# Side-chain substitutions in a nanobody designed against HipB

The target was HipB, a type II toxin-antitoxin system antitoxin from Gammaproteobacteria.

Target sequence: MIYSPKQLANQLLLIRTKNNWTQQDIAAKAGVKQATISNFENDPERCQLQTVFKIMQALQVHMQVSDTALNTMSDEDSW

Starting nanobody, numbered sequentially along the chain: QVQLQESGGGSVQPGGSLTLSCAASGYDDSIEVDGWFRQAPGKENEGVAAISYDGRSTTYADSVKGRFTISRDNAKDTVYLRMNSLKPEDTAIYYCASLYYDSRLRFYELYWGQGTQVTVSS

The two are predicted to dock like this:
């Protein structure tokens, strides 16, 4: 589960590494400067949301929004 | 489930060296990349180094390039971080992390170790 901009940035860094993409590669795909990717990876809380979506699209991932898991499966630790 | 255990932390003087190990258990073929992150006192965690499962792709934070080396031994299910020329600013809790991809559900999940302390002081 992702609960913060930093958790998102950490996971997206690993996805970039998995695909052997450089910051410059992602910047080119996202239509931003390389410094924008570097700043996102180091200080994601200051990145504009529009830019975050461009980065995710360049990394070939998307965001899904879901409810909590209370009505999908029993979570015994929750009770 | 994947469980990660770090080892190799400790105290060293500036200029010293340490090698961290991250041993995985419950490992399966869905792990795609492993990384090291660190959290210094009063700061948020930051990425240090990452390596793909096949070892062909690596990423380093600018602050550690040329000093740290990430490697892996898939026969032992272990990822290493060799840290040379250590500086006081490298003092932190170091966490290993593994990125899992579930192809049936099409989502990523990140597993974390419990962390190992590295202290660099004179």

All structures and binding effects described here are model predictions, and experiments might show something different.

## Thr58 to His

The starting nanobody served as the first template, the best design so far against which a variant was compared. Its Thr58, in CDR2, only grazed Thr17 of the target and was replaced by His. Predicted binding by the variant resembled that of the template. The histidine stayed just as marginal to the interface, which probably explained why its ring made little difference. Thr58 was retained.

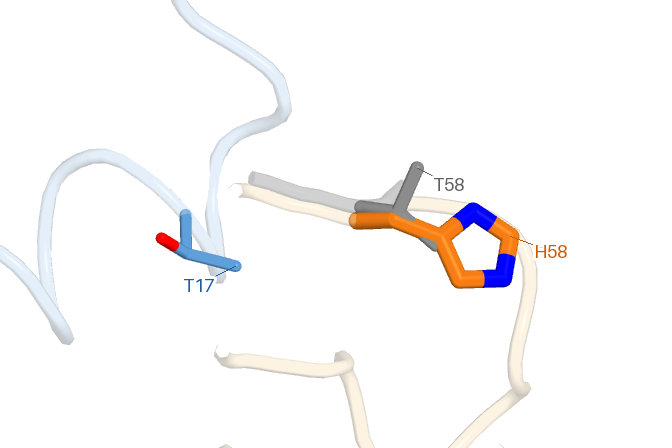
Thr58 to His beside target Thr17, with the old side chain in gray, the new one in orange and the target's residues in blue. Only one of the repeated predictions is pictured each time, with dashes for its possible hydrogen bonds; some don't hold up in repeat predictions, and the text doesn't count them.

## Leu110 to Gly

Leu110, in CDR3, rested against Leu14 in a helix of the target. Changing it to Gly likely disfavored complex formation. The variant could not be placed reliably on the target, so its contacts were unknown. Glycine has no side chain and loosens the backbone, and either property could have cost the loop support. The template kept Leu110.

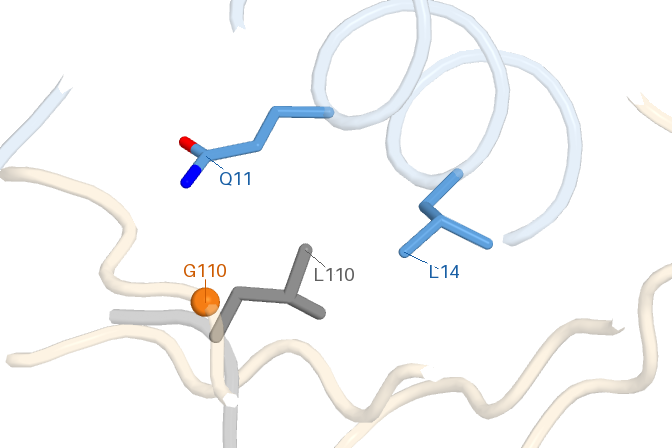
Leu110 to Gly, shown with target Gln11 and Leu14.

## Leu99 to Ser

Leu99, also in CDR3, lay against the target's Gln11, Leu14 and Ile15, which sit together on one helical face. The predicted affinity conferred by Leu99 to Ser trailed that of the template. No dependable binding arrangement emerged. A short, polar serine was presumably a poor replacement for a leucine covering two hydrophobic neighbors, and the substitution was dropped.

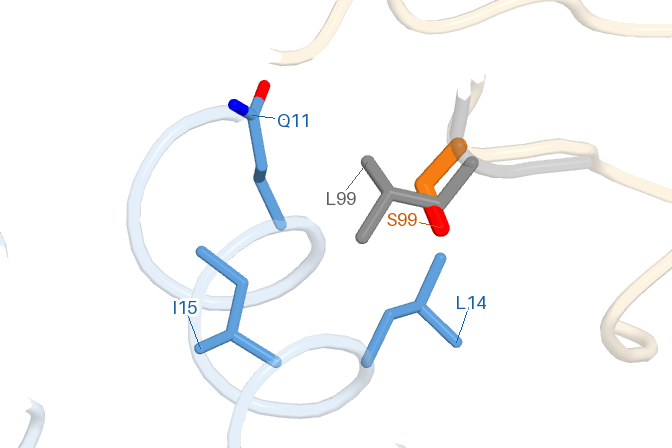
Leu99 to Ser, with the variant laid onto the earlier design's pose near target Gln11, Leu14 and Ile15.

## Leu99 to Pro

The same leucine, with its contacts to target Gln11, Leu14 and Ile15, was next changed to Pro. Modelled binding of the target deteriorated sharply, and the geometry of the complex was uncertain. Proline lacks leucine's reach, restricts the backbone and removes an amide hydrogen, so it may have distorted the base of CDR3 as well as uncovering the hydrophobic patch. Leu99 stayed.

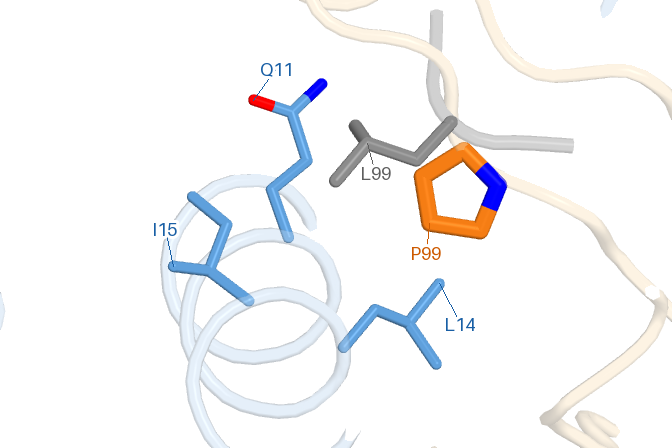
Leu99 to Pro, shown with target Gln11, Leu14 and Ile15.

## Ser57 to Ala

Ser57, in CDR2, formed hydrogen bonds with the backbone of target Thr17 and with the loop residue Asn20, which it also leaned against. Predicted binding by the Ser57 to Ala variant was similar to that of the template. Alanine still touched Asn20 but made neither hydrogen bond. Those bonds apparently contributed little, as is common where water can serve as an alternative partner. The template was unchanged.

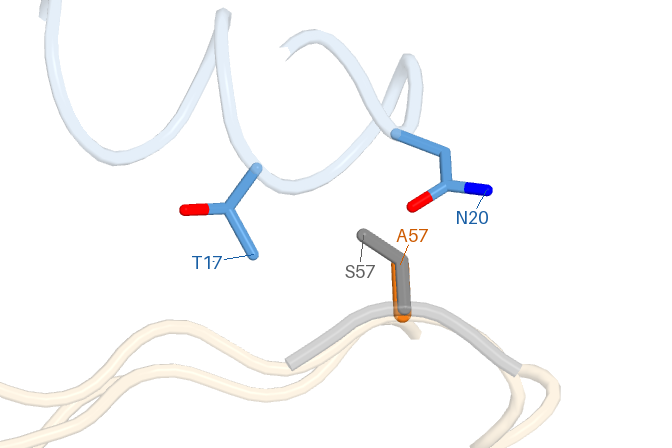
Ser57 to Ala, shown with target Thr17 and Asn20.

## Tyr108 to Ile

Tyr108, in CDR3, covered the target's Ile15 and formed a hydrogen bond with its Lys18. Replacing it with Ile likely disfavored complex formation, and the model gave no trustworthy placement. Isoleucine is hydrophobic, but its shorter, branched side chain may have been unable to span the surface reached by the flat ring. Tyr108 was kept.

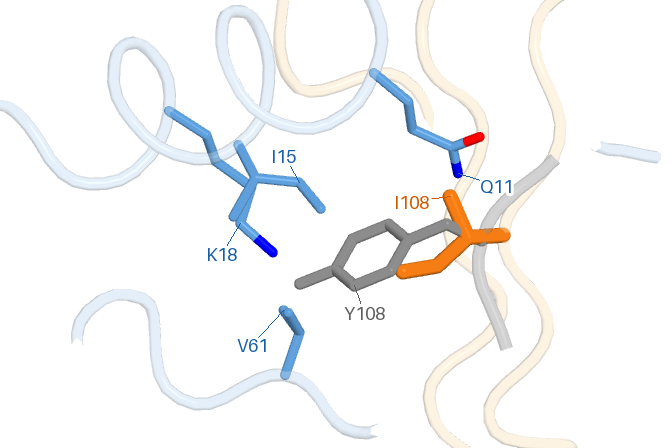
Tyr108 to Ile, shown with target Gln11, Ile15, Lys18 and Val61.

## Thr59 to Asn

Thr59, in CDR2, met the target's Thr17 through both a hydrogen bond and close packing. The computed affinity conferred by Thr59 to Asn roughly equaled that of the template. Asparagine preserved both interactions, suggesting that another small polar group could do the same job. Elsewhere, binder Ser57 lost its hydrogen bonds, while binder Asn45 settled against target Lys6. The substitution was not adopted.

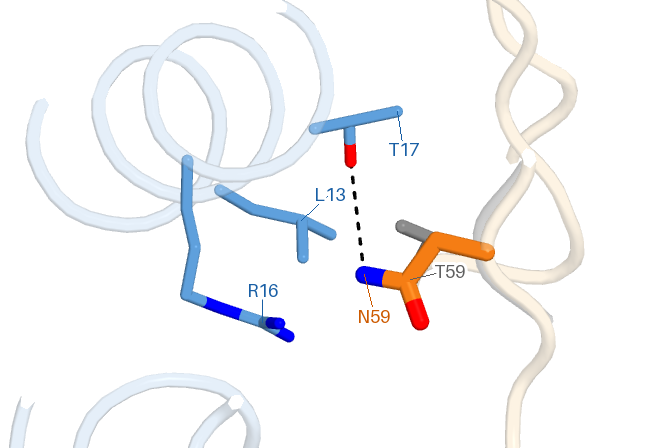
Thr59 to Asn, shown with target Leu13, Arg16 and Thr17.

## Leu110 to Glu

The binder's Leu110, in contact with target Leu14, was changed to Glu. Predicted binding of the target remained comparable. Glutamate gave up the Leu14 contact and merely brushed the target's Met1, Gln7 and Gln11. Its flexible chain may have let the charge remain in water. The result suggested that this leucine pairing was dispensable, and that glycine had suffered for some other reason. Leu110 remained in the template.

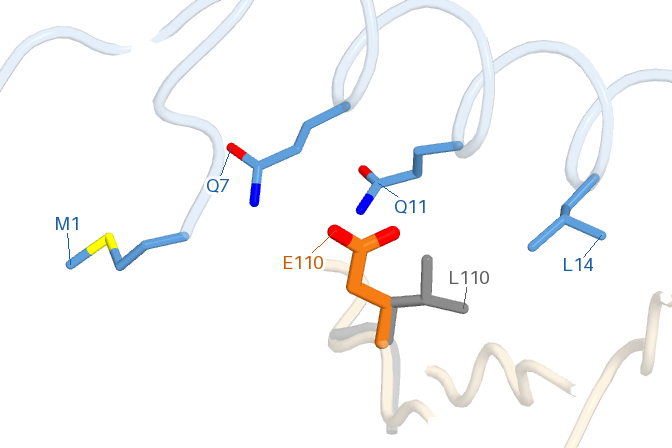
Leu110 to Glu, shown with target Met1, Gln7, Gln11 and Leu14.

## Thr59 to Gln

Thr59, which touched and hydrogen-bonded to target Thr17, was this time replaced by Gln. Modelled binding by the variant resembled that of the template. The longer side chain still lay against Thr17 but formed hydrogen bonds with the target's Arg16 and the backbone of its Trp21. Binder Asn45 also gained contact with target Lys6, and binder Tyr108 and Leu110 with target Gln11. These additions brought no evident benefit, perhaps because ordering and desolvating a long polar side chain offset them. Thr59 was retained.

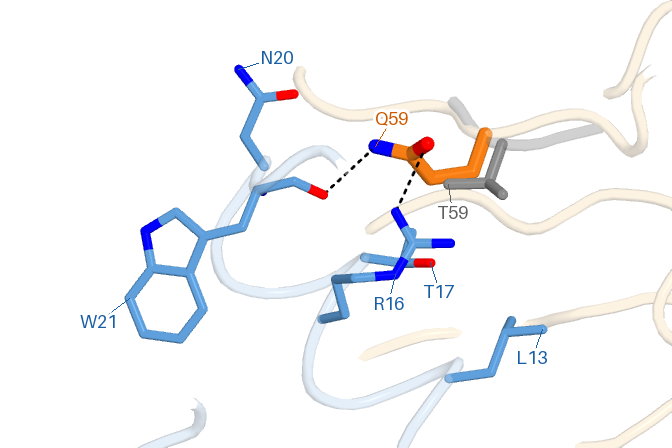
Thr59 to Gln, shown with target Leu13, Arg16, Thr17, Asn20 and Trp21.

## Val33 to Ile

Val33, in CDR1, was nestled against Leu14, Thr17 and Lys18 of the target. Its substitution by Ile likely disfavored complex formation. The variant's position on the target was unresolved. Since isoleucine adds only a methylene group and is otherwise chemically similar, the result hinted that the site had no room to spare. The substitution was discarded.

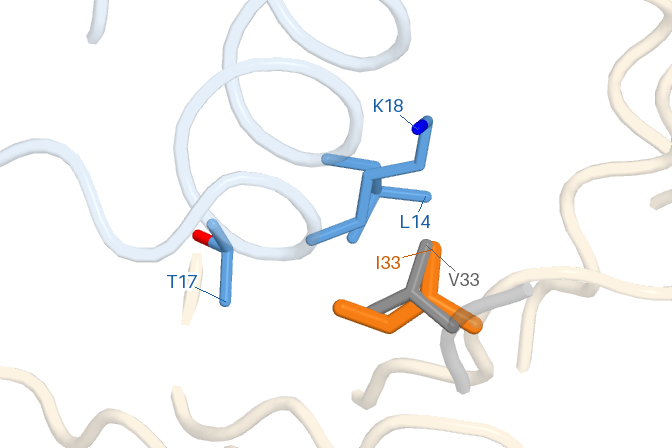
Val33 to Ile, shown with target Leu14, Thr17 and Lys18.

## Val33 to Tyr

The same valine, facing target Leu14, Thr17 and Lys18, was then changed to Tyr. The predicted affinity conferred by this substitution fell far below that of the template, and no reliable complex was obtained. A larger penalty for a much larger side chain was consistent with crowding against the target helix. The template again kept Val33.

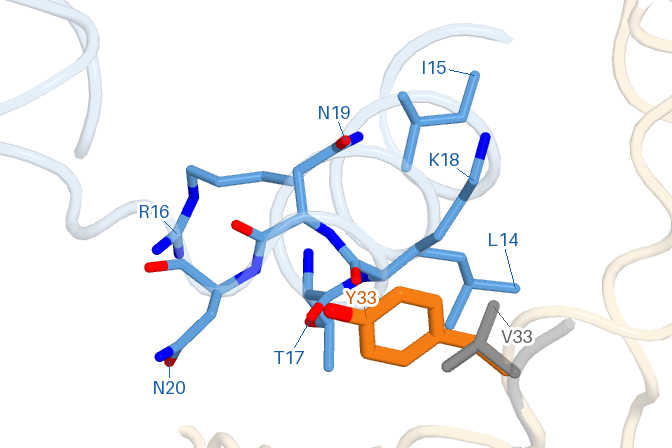
Val33 to Tyr, with the variant laid onto the earlier design's pose beside target residues Leu14 through Asn20.

## Leu110 to Phe

Leu110, the CDR3 neighbor of target Leu14, was replaced by Phe. Computed binding of the target deteriorated, and the model left the new contacts in doubt. Because the flexible glutamate had been tolerated here, the difficulty may have been the bulk and rigidity of the ring. Added hydrophobic surface did not appear to help, and Leu110 stayed.

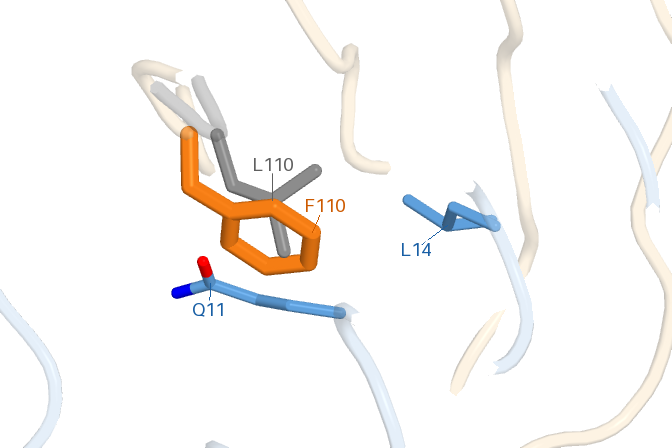
Leu110 to Phe, shown with target Gln11 and Leu14.

## Tyr108 to Phe

Tyr108, which lay over target Ile15 and hydrogen-bonded to Lys18, was changed to Phe, removing only its hydroxyl. Predicted binding by the variant was on a par with that of the template. The hydrogen bond to Lys18 disappeared, but the ring rested on both Ile15 and Lys18, and the backbone formed a hydrogen bond with target Gln11. Set beside the isoleucine result, this suggested that the ring mattered more than the hydroxyl. The template kept its tyrosine.

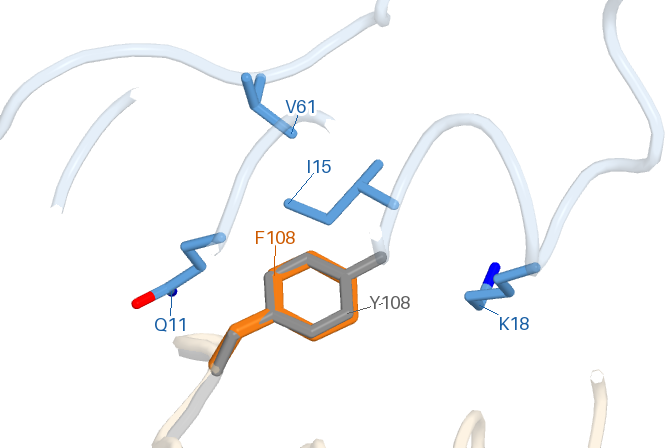
Tyr108 to Phe, shown with target Gln11, Ile15, Lys18 and Val61.

## Ala50 to His

Ala50, in CDR2, set its methyl group against the target's Thr17. Substitution by His likely disfavored complex formation, and the variant could not be positioned with any certainty. An imidazole ring was probably too large, and perhaps too polar, for so close an approach to the helix. Ala50 was retained.

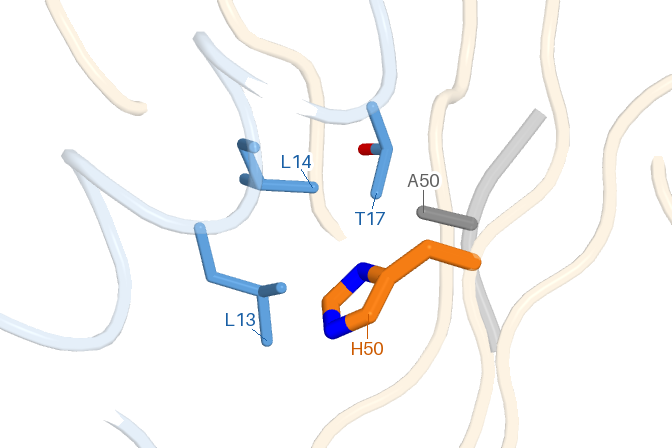
Ala50 to His, shown with target Leu13, Leu14 and Thr17.

## Leu99 to Trp

Leu99, seated against target Gln11, Leu14 and Ile15, was replaced by Trp. The modelled affinity conferred by this substitution trailed that of the template. No well-defined arrangement was found, but the indole may have overfilled the space. With serine and proline also unfavorable, the site seemed to need leucine's size and shape as well as its hydrophobicity. Leu99 was kept.

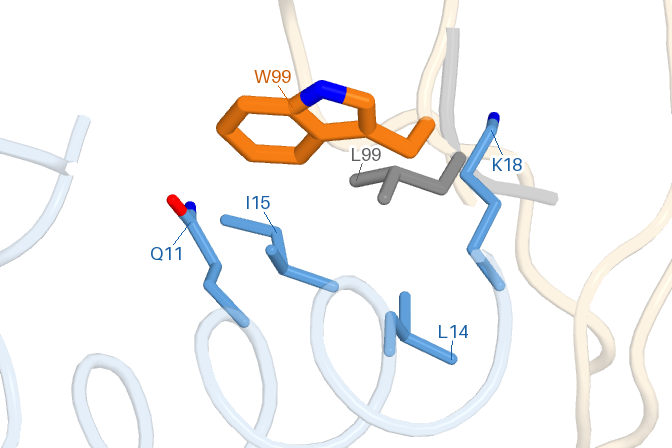
Leu99 to Trp, shown with target Gln11, Leu14, Ile15 and Lys18.

## Val33 to Ala

Val33, in contact with target Leu14, Thr17 and Lys18, was changed to Ala. Predicted binding of the target improved greatly. Alanine itself only skimmed Leu14 and Lys18, but contacts appeared elsewhere: binder Phe37 reached target Leu13, binder Asn45 met target Lys6, and the backbone of binder Tyr108 formed a hydrogen bond with target Gln11. Binder Thr59 no longer lay snugly against target Thr17.

Together with the isoleucine and tyrosine results, this suggested that even valine had been too bulky, and that trimming it let the surrounding surfaces fit better. The Ala33 variant became the template.

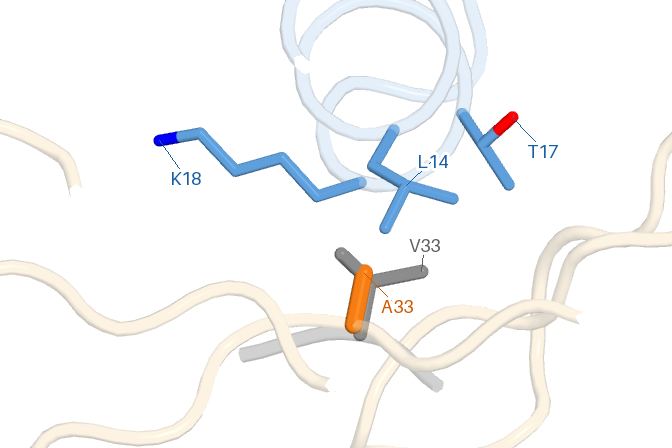
Val33 to Ala, shown with target Leu14, Thr17 and Lys18.

## Ser57 to Gly

In the new template, Ser57 still formed hydrogen bonds with the backbone of target Thr17 and with Asn20, which it also touched. Predicted binding by the Ser57 to Gly variant surpassed that of the template. Glycine kept only glancing contact with those residues. Binder Ser52 came to rest on target Lys18, while binder Trp112 lost a contact with target Asn10.

As with alanine, the serine's hydrogen bonds appeared expendable. Glycine's backbone freedom may have let CDR2 settle more comfortably, although the contacts alone did not establish this. Gly57 was carried forward with Ala33.

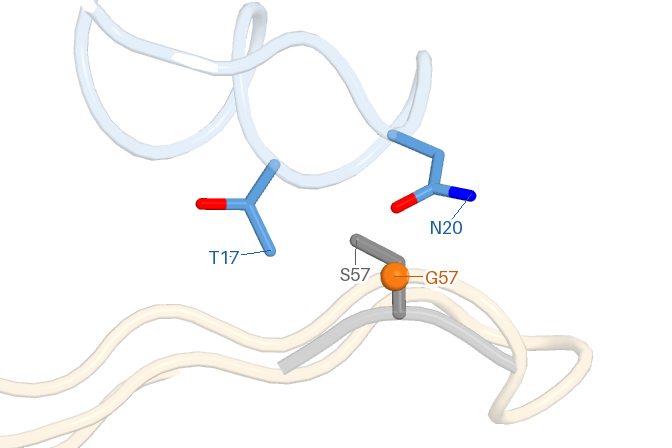
Ser57 to Gly, shown with target Thr17 and Asn20.

## Ala33 to Asp

Ala33, which now sat against target Lys18, was replaced by Asp. This substitution likely disfavored complex formation strongly, and the model offered no credible placement. The nearby lysine might seem a natural salt-bridge partner, but aspartate is larger than alanine and costly to strip of water. It probably brought back the crowding while putting a charge near the hydrophobic Leu14 of the target. Ala33 remained.

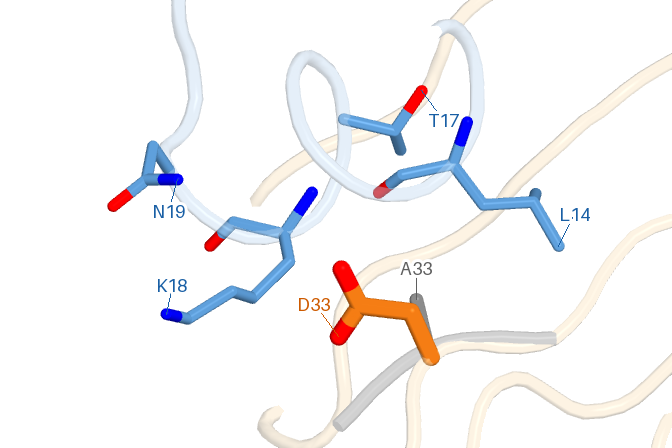
Ala33 to Asp, with the variant laid onto the earlier design's pose near target Leu14, Thr17, Lys18 and Asn19.

## Leu110 to Thr

Leu110, which in this template touched target Asn10, Gln11 and Leu14, was changed to Thr. The predicted affinity conferred by the substitution exceeded that of the template. Threonine formed hydrogen bonds with Gln11 through both its side chain and its backbone. Binder Leu99 also regained contact with Gln11, and binder Trp112 with Asn10.

A compact polar residue seemed to suit this edge of the hydrophobic patch, pairing with the glutamine without glycine's looseness or phenylalanine's bulk. Those residues had been tried in the starting template, however, so the comparison was indirect. Thr110 was adopted.

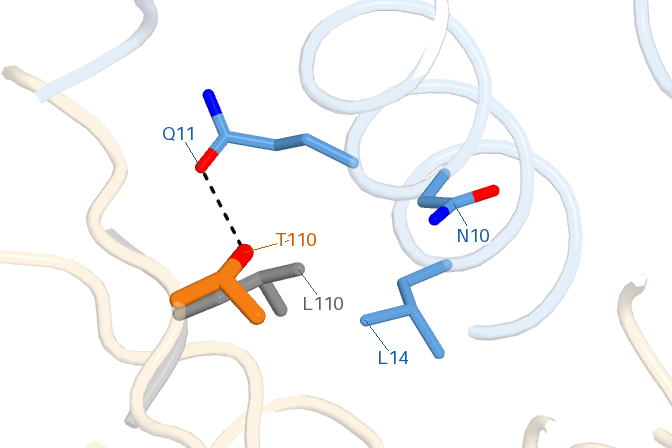
Leu110 to Thr, shown with target Asn10, Gln11 and Leu14.

## The resulting nanobody

The best design combined Val33 to Ala, Ser57 to Gly and Leu110 to Thr. Its interface was modelled with confidence, and its predicted binding far surpassed that of the starting nanobody.

Final sequence: QVQLQESGGGSVQPGGSLTLSCAASGYDDSIEADGWFRQAPGKENEGVAAISYDGRGTTYADSVKGRFTISRDNAKDTVYLRMNSLKPEDTAIYYCASLYYDSRLRFYETYWGQGTQVTVSS

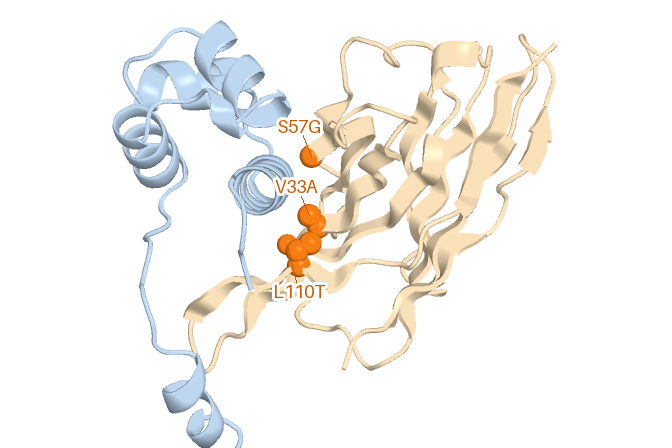
The whole final complex, with the target in pale blue, the binder in pale orange and the side chains that differ from the start as orange spheres.

## What the predictions favored for HipB

The modelled interface centered on the target's helical face from Asn10 to Lys18. The predictions favored leucine at binder position 99, against target Gln11, Leu14 and Ile15, and an aromatic ring at 108, over target Ile15 and Lys18. They favored alanine at 33 and 50, where the binder approached the helix closely, glycine at 57, and threonine at 110 to pair with target Gln11. Position 59 accepted each polar residue tried, and the peripheral position 58 tolerated histidine.

Other contacts in the final model were never tested by substitution. Binder Glu32 formed a salt bridge with target Lys18, and binder Glu109 a hydrogen bond with the backbone of target Met1. From the nanobody framework, Phe37 covered target Asn10 and Leu14, while Asn45 hydrogen-bonded to target Asn10 and the backbone of Lys6.

The predictions argued against bulk or a carboxylate at binder position 33, histidine at 50, serine, proline or tryptophan at 99, isoleucine at 108, and glycine or phenylalanine at 110. Overall, they favored keeping the central hydrophobic contacts and giving the target helix room, with smaller side chains around that core.